# Shaping a minibinder against a bacterial phosphoesterase

Our target is a bacterial phosphoesterase: MKIDNNNLTIGIISDTHSHVDERIITLINTCDYAIHAGDICGEAVLNAMQPKTGQIFVVAGNNDPYCHESGSLANEISLQLPKGKISIEHGHEHGRSKPSHSSMREKHADSRLVVYGHTHKQLVDDTALPWIINPGAAGLIRNHGGPSCLILHCDHDDWRVEMIRFENSE

We start from this minibinder: SKKKIKKEKKKYKKEYDKLKSKYYKKLMKLIKEFQPNYNDDDDDFDDEEFDKYIMQQPDIATELQDLEIKIYELYKKLAQ

Predicted structure:
Amino acid sequence: MKIDNNNLTIGIISDTHSHVDERIITLINTCDYAIHAGDICGEAVLNAMQPKTGQIFVVAGNNDPYCHESGSLANEISLQLPKGKISIEHGHEHGRSKPSHSSMREKHADSRLVVYGHTHKQLVDDTALPWIINPGAAGLIRNHGGPSCLILHCDHDDWRVEMIRFENSE
Amino acid sequence: SKKKIKKEKKKYKKEYDKLKSKYYKKLMKLIKEFQPNYNDDDDDFDDEEFDKYIMQQPDIATELQDLEIKIYELYKKLAQ
């Protein structure tokens, strides 16, 4: 997949498990593109993802073969931007409870950025290239402190990851 | 008018908070019925079986869906 724009935003979510938080989806739909890093568990989630270009990039999570009727989602996607490659996978194949960042970096050594999910824990590991990022869980449950997402801001060579978390409704 | 819009947004915010809290409480009750030892850090929660558990209770599944729709429509009004 190729994107020929040097100035864009990408909304990044994961682990919605059939229910995406309305604040998350409203924010993602202000971005140029969107990524879902797996464990979608419903077409309604994908249908709600309507970024400005209308284009979303979706990988299957470990629960999607059982929850999602399409059955044809790729396990892994690469996006080629002018200033770097983004690799996207759910990450569950790199470790059940704590996927190995070194394993992901080794596999995706030609990428500038790796997006994964699975753990429901939002993080940005920029200690080495590629950066390893996880948007956390965008649903109302199992989100470790509230629904979360990431926004990747690409301004030519300058890439910045914005971390966003909303409060739970207790 | 600006004053009228502010009053309507306060009304929508109150109803949104009420429905969001109701939805969250219902969902957490179902989770604890399904898995009594549920912990938010629990890595072994079976989402597929939980979805099946909800779908086997069609009145509850419909109520959750109706709340989701109402919450989303209220949020759109607040975000304008």

All the structures and binding outcomes here are computed predictions, not experimental measurements.

## The binder's third helix and central loop

We begin with Y75L, which is expected to enhance affinity. With tyrosine at this position in its third helix, the binder cannot be placed reliably on the target. With leucine it can, and Leu75 rests against the target's Glu22. Perhaps a compact aliphatic side chain fits where a phenol ring cannot. This candidate becomes the running best.

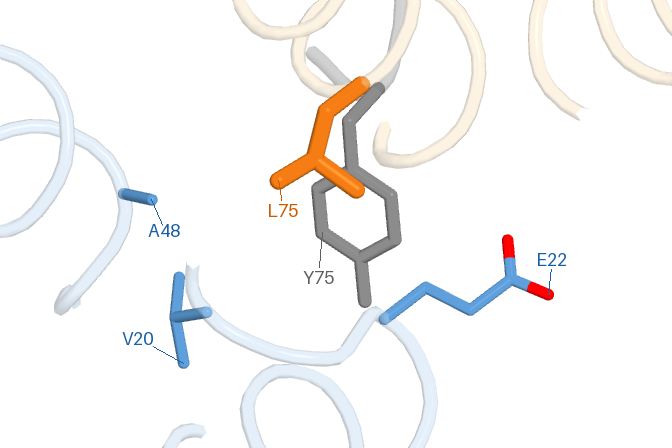
Y75L, with the old binder laid onto the new pose, shows the old side chain in gray, the new in orange, and target Val20, Glu22 and Ala48 in blue. The close-ups each come from a single predicted structure, whose polar contacts are dashed; a bond that most other predictions lack is treated as absent in the text.

Next comes Y38L, and it underperforms in silico. In the binder's loop, Tyr38 lies against target Arg142, whereas leucine finds no lasting partner. The binder's Asp40 picks up contact with Arg142 but loses its hydrogen bonding to target His144. An aromatic face probably suits arginine's flat, charged end better than leucine does, so we keep Tyr38.

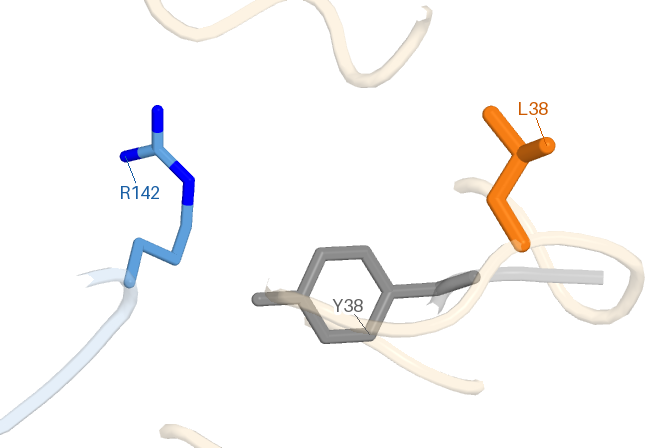
Y38L is shown beside target Arg142.

Y72H, back in the third helix, is computed to be favorable. Tyr72 touches target Ala44 and Asn47. Histidine instead settles against His19, Ala44 and Val45 and hydrogen-bonds to the backbone of Val20, all on the target. The smaller ring seems to fit this patch more closely, and we carry it forward.

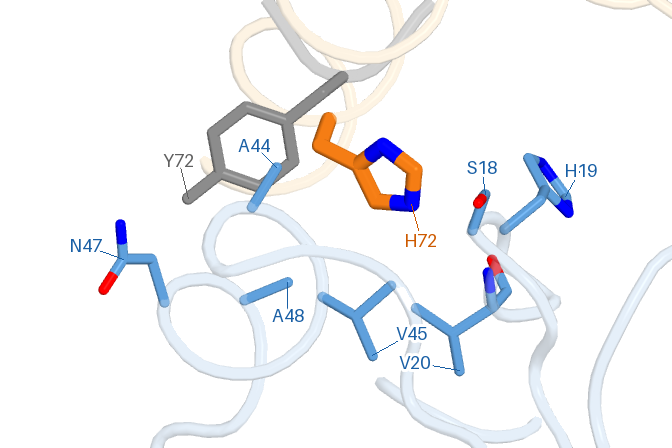
Y72H appears among target residues including His19, Val20, Ala44, Val45 and Asn47.

## Across the binder's helices

The pair Y24K/D51Y leaves predicted affinity about where it was. In the first helix, Lys24 touches target Leu140 and Glu170, as tyrosine does. In the second, Asp51 only grazes target Tyr66, while Tyr51 hydrogen-bonds to target His17 and lies against Cys41, Asn63 and Cys67. Meanwhile, the binder's Asp47 loses its hydrogen bond to target Asn63. A busier interface, then, need not be a better one, and neither change stays.

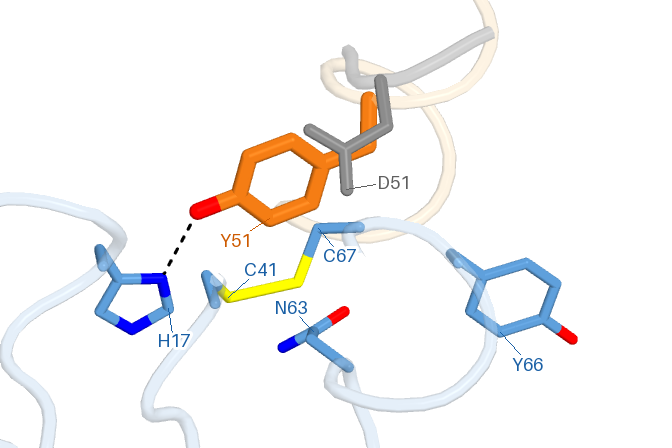
D51Y is drawn with target His17, Cys41, Asn63, Tyr66 and Cys67.

With K76V/A79N, the binder is predicted to bind more tightly. Near the end of the third helix, Val76 keeps lysine's contact with target Ala48. Ala79 hardly reaches target Ile25 and Asn29, but Asn79 hydrogen-bonds to target Thr26. Either that bond or a nonpolar partner for Ala48 could help; since they arrive together, we cannot say which. Both changes join the running best.

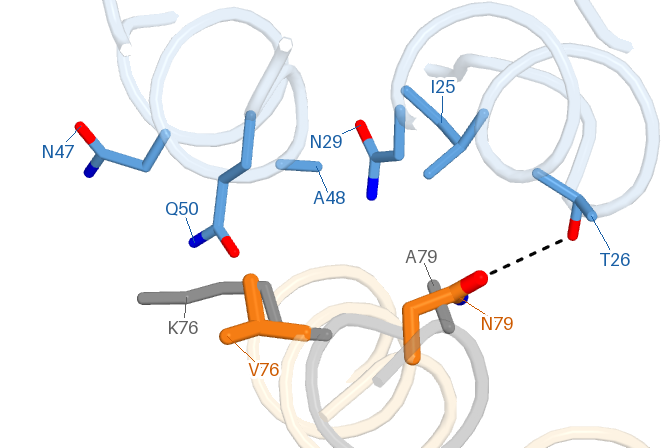
K76V/A79N is shown with target residues including Ile25, Thr26, Asn29 and Ala48.

D51M makes no appreciable difference in silico. Asp51 now just brushes target Asn63, and methionine just brushes target Cys67. Trading one marginal contact for another apparently offers little, so aspartate remains.

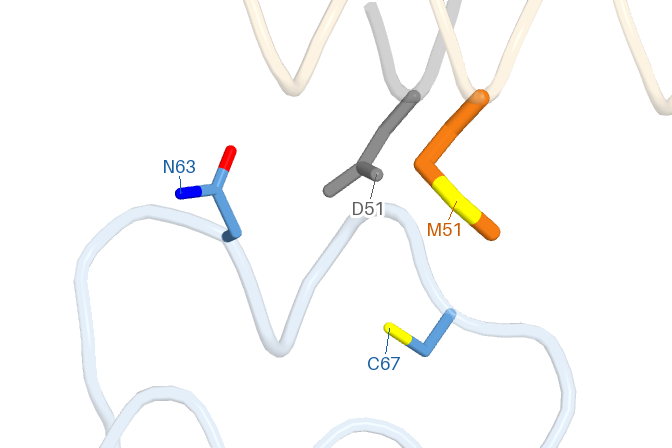
D51M appears near target Asn63 and Cys67.

## Around the target's Val20 and Glu22

What about the reversal, H72Y? It is computed to be strongly unfavorable. Tyrosine touches target Ala44 and Ala48, giving up histidine's contacts with His19 and Val45 and its bond to the Val20 backbone. The binder's Val76 also loses target Ala48. The larger ring may be crowding its neighbor as well as fitting poorly itself. We stay with His72.

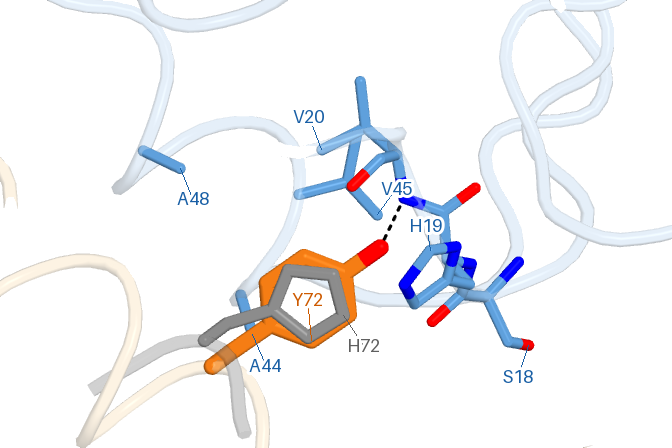
H72Y is drawn with target residues including His19, Val20, Ala44, Val45 and Ala48.

L75N is expected to reduce affinity sharply. Leu75 sits against target Glu22 and Ile25, and with asparagine the model no longer finds a dependable binding arrangement. A short, polar amide is probably a poor match for isoleucine and the hydrocarbon stem of glutamate. Leucine stays.

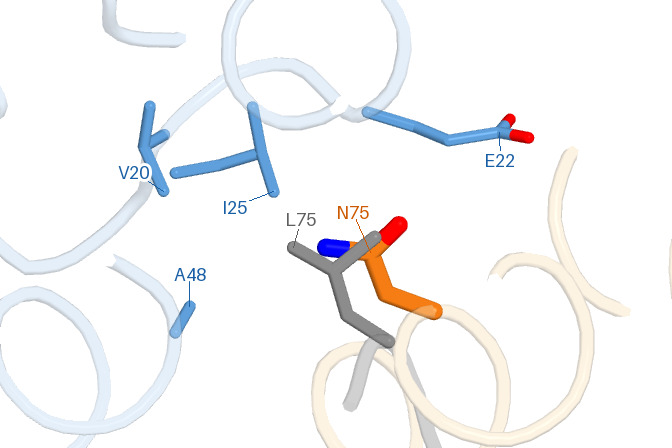
L75N is shown with target Val20, Glu22, Ile25 and Ala48.

For H72L, predicted binding is about level with the running best. Leucine keeps target Ala44 and Val45 but lacks the His19 contact and the Val20 hydrogen bond. That bond therefore looks dispensable, although new contacts elsewhere may compensate. Notice that histidine and leucine both reach Val45 and tyrosine does not, which suggests that fit matters more here than polarity. We retain His72.

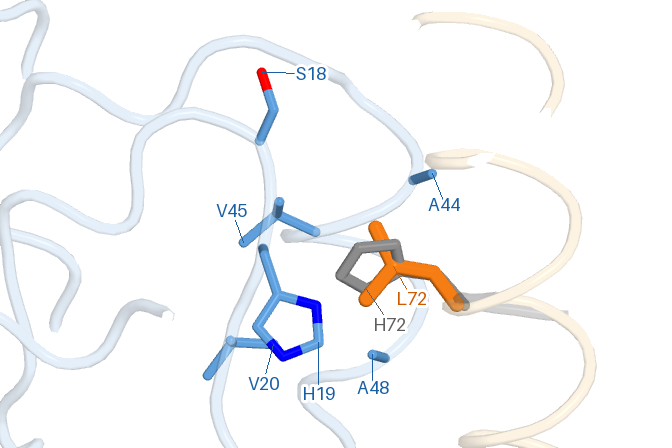
H72L appears with target residues including His19, Val20, Ala44 and Val45.

## From the target's Tyr66 to its Arg142 loop

The candidate K20H/D40N/D51Y/Q57R outperforms the running best in silico. In the first helix, His20 keeps lysine's contact with target Glu170 and exchanges a hydrogen bond to target Ser169 for one to target His19, which it also leans on. In the loop, Asp40 bonds to the target backbone at Arg142, Asn143 and His144. Asn40 gives up the His144 bond and the packing against Arg142, but adds a bond to the Asn143 side chain; unlike a carboxylate, its amide can donate as well as accept.

Tyr51 replaces aspartate's glancing contact by lying against target Tyr66 and Cys67 and bonding to the Tyr66 backbone, and the binder's Glu48 gains a bond to Tyr66 too. Loop position 57 has no lasting target contact as either glutamine or arginine. We carry all four changes forward without crediting any one, remembering that D51Y brings no computed gain when paired with Y24K.

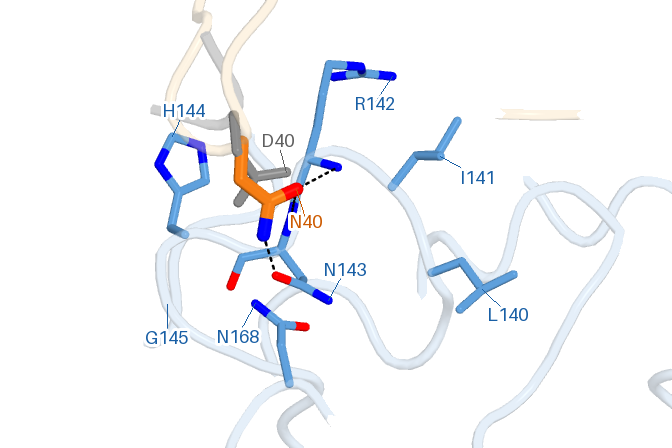
D40N is shown beside target residues including Arg142, Asn143 and His144.

T62K is computed to be neutral. Neither threonine nor lysine engages the target steadily from this spot in the third helix, so the added charge presumably has little to act on. Thr62 remains.

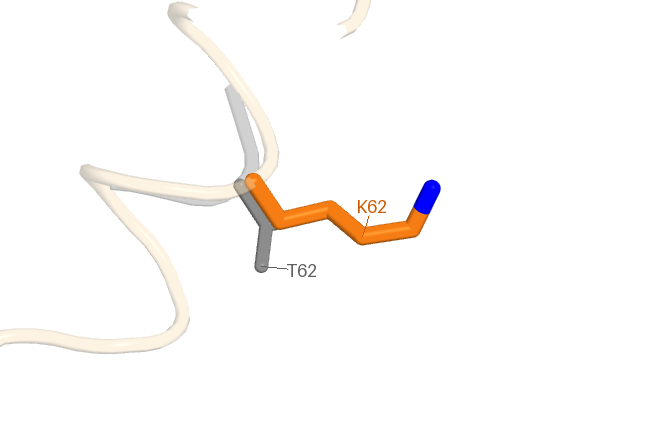
T62K is shown with no target residue near enough to draw.

With I31L, expected affinity is essentially unchanged. Ile31, in the first helix, rests on target Ile141. Leucine only skims it, but the binder's Leu27 gains contact with target Leu140 and Ile141, perhaps making up the difference. We keep Ile31.

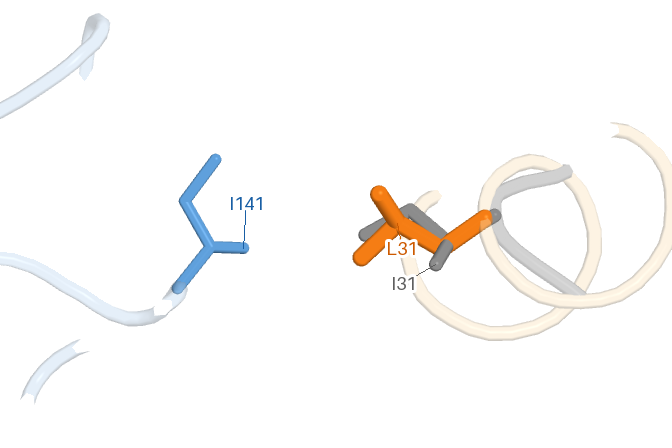
I31L appears next to target Ile141.

## Near the target's Glu22 and Glu170

L75H gives a candidate predicted to bind far more weakly. Where leucine nestles against target Glu22 and Ile25, histidine leaves us without a credible placement of the binder. Tyrosine and asparagine do the same, so the site seems to want aliphatic character as well as modest size. Leu75 is retained.

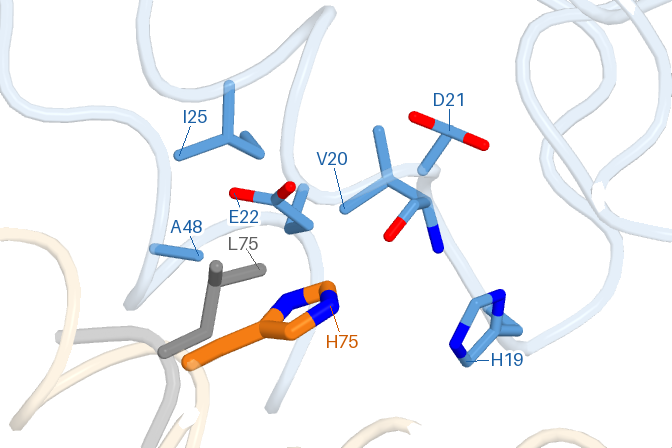
L75H is drawn with target residues including Val20, Glu22, Ile25 and Ala48.

S21A neither helps nor hurts in silico. Ser21, in the first helix, makes only faint contact with target Glu170, and alanine makes none that persists. The hydroxyl appears to contribute little, and the running best stands.

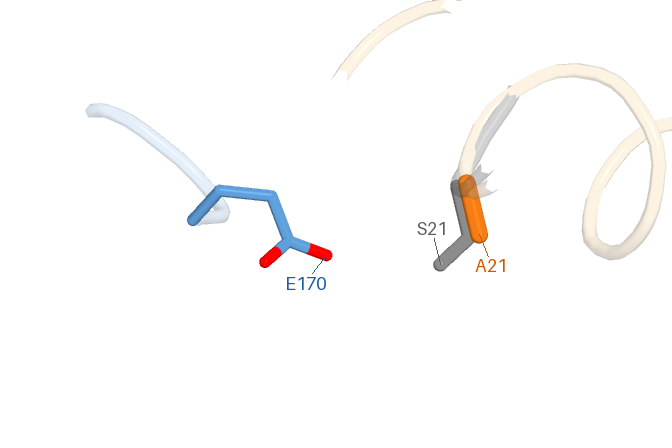
S21A is shown near target Glu170.

K13R/I69V has no clear effect on predicted affinity. In the first helix, arginine preserves lysine's salt bridge to target Glu22. In the third, valine grazes target Ala44 just as isoleucine does. The binder's Asp17 no longer sits close to the like charge of Glu22, yet no benefit shows, and the contacts do not tell us why. Neither change is kept.

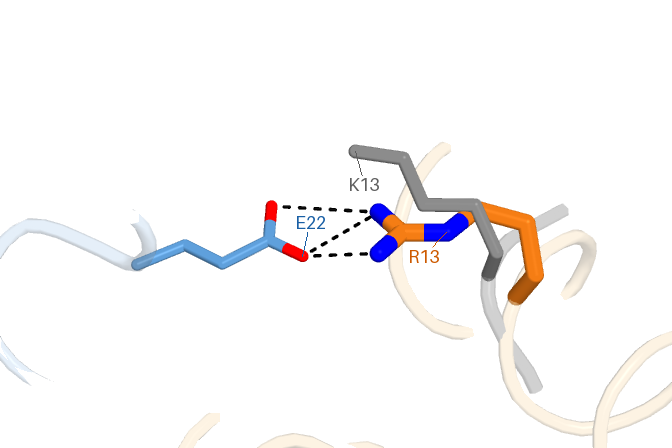
K13R appears beside target Glu22.

## The whole interface

The best design overall carries K20H/D40N/D51Y/Q57R/Y72H/Y75L/K76V/A79N. It is predicted to bind far more tightly than the starting design, through a confidently modelled interface.

Its sequence is: SKKKIKKEKKKYKKEYDKLHSKYYKKLMKLIKEFQPNYNNDDDDFDDEEFYKYIMQRPDIATELQDLEIKIHELLVKLNQ

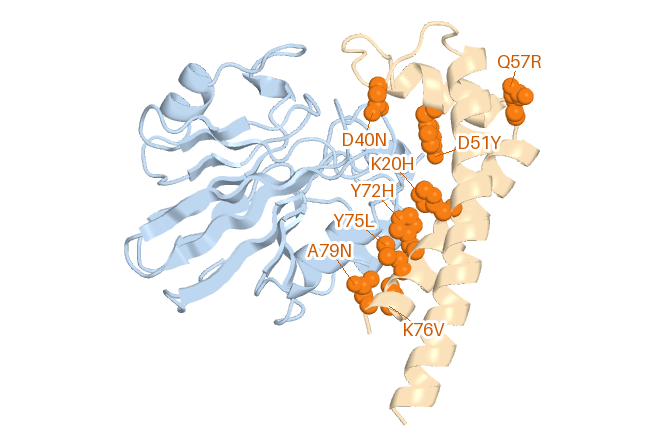
The final complex shows the target in pale blue and the binder in pale orange, with side chains that differ from the start as orange spheres.

So what does this target want from a binder? Most clearly, the predictions favor leucine at binder position 75, against target Glu22 and Ile25, and a medium-sized side chain at 72, histidine or leucine, reaching target Ala44 and Val45. In the loop, they prefer aromatic Tyr38 against target Arg142.

They also favor nonpolar Val76 together with hydrogen-bonding Asn79, and the group containing His20, Asn40 and Tyr51, each of which hydrogen-bonds to the target, though individual contributions remain unresolved. Either lysine or arginine at 13 supplies a modelled salt bridge to target Glu22.

The predictions argue against tyrosine, asparagine or histidine at 75, tyrosine at 72 and leucine at 38, and they are indifferent to the changes tried at 21, 31, 62 and 69.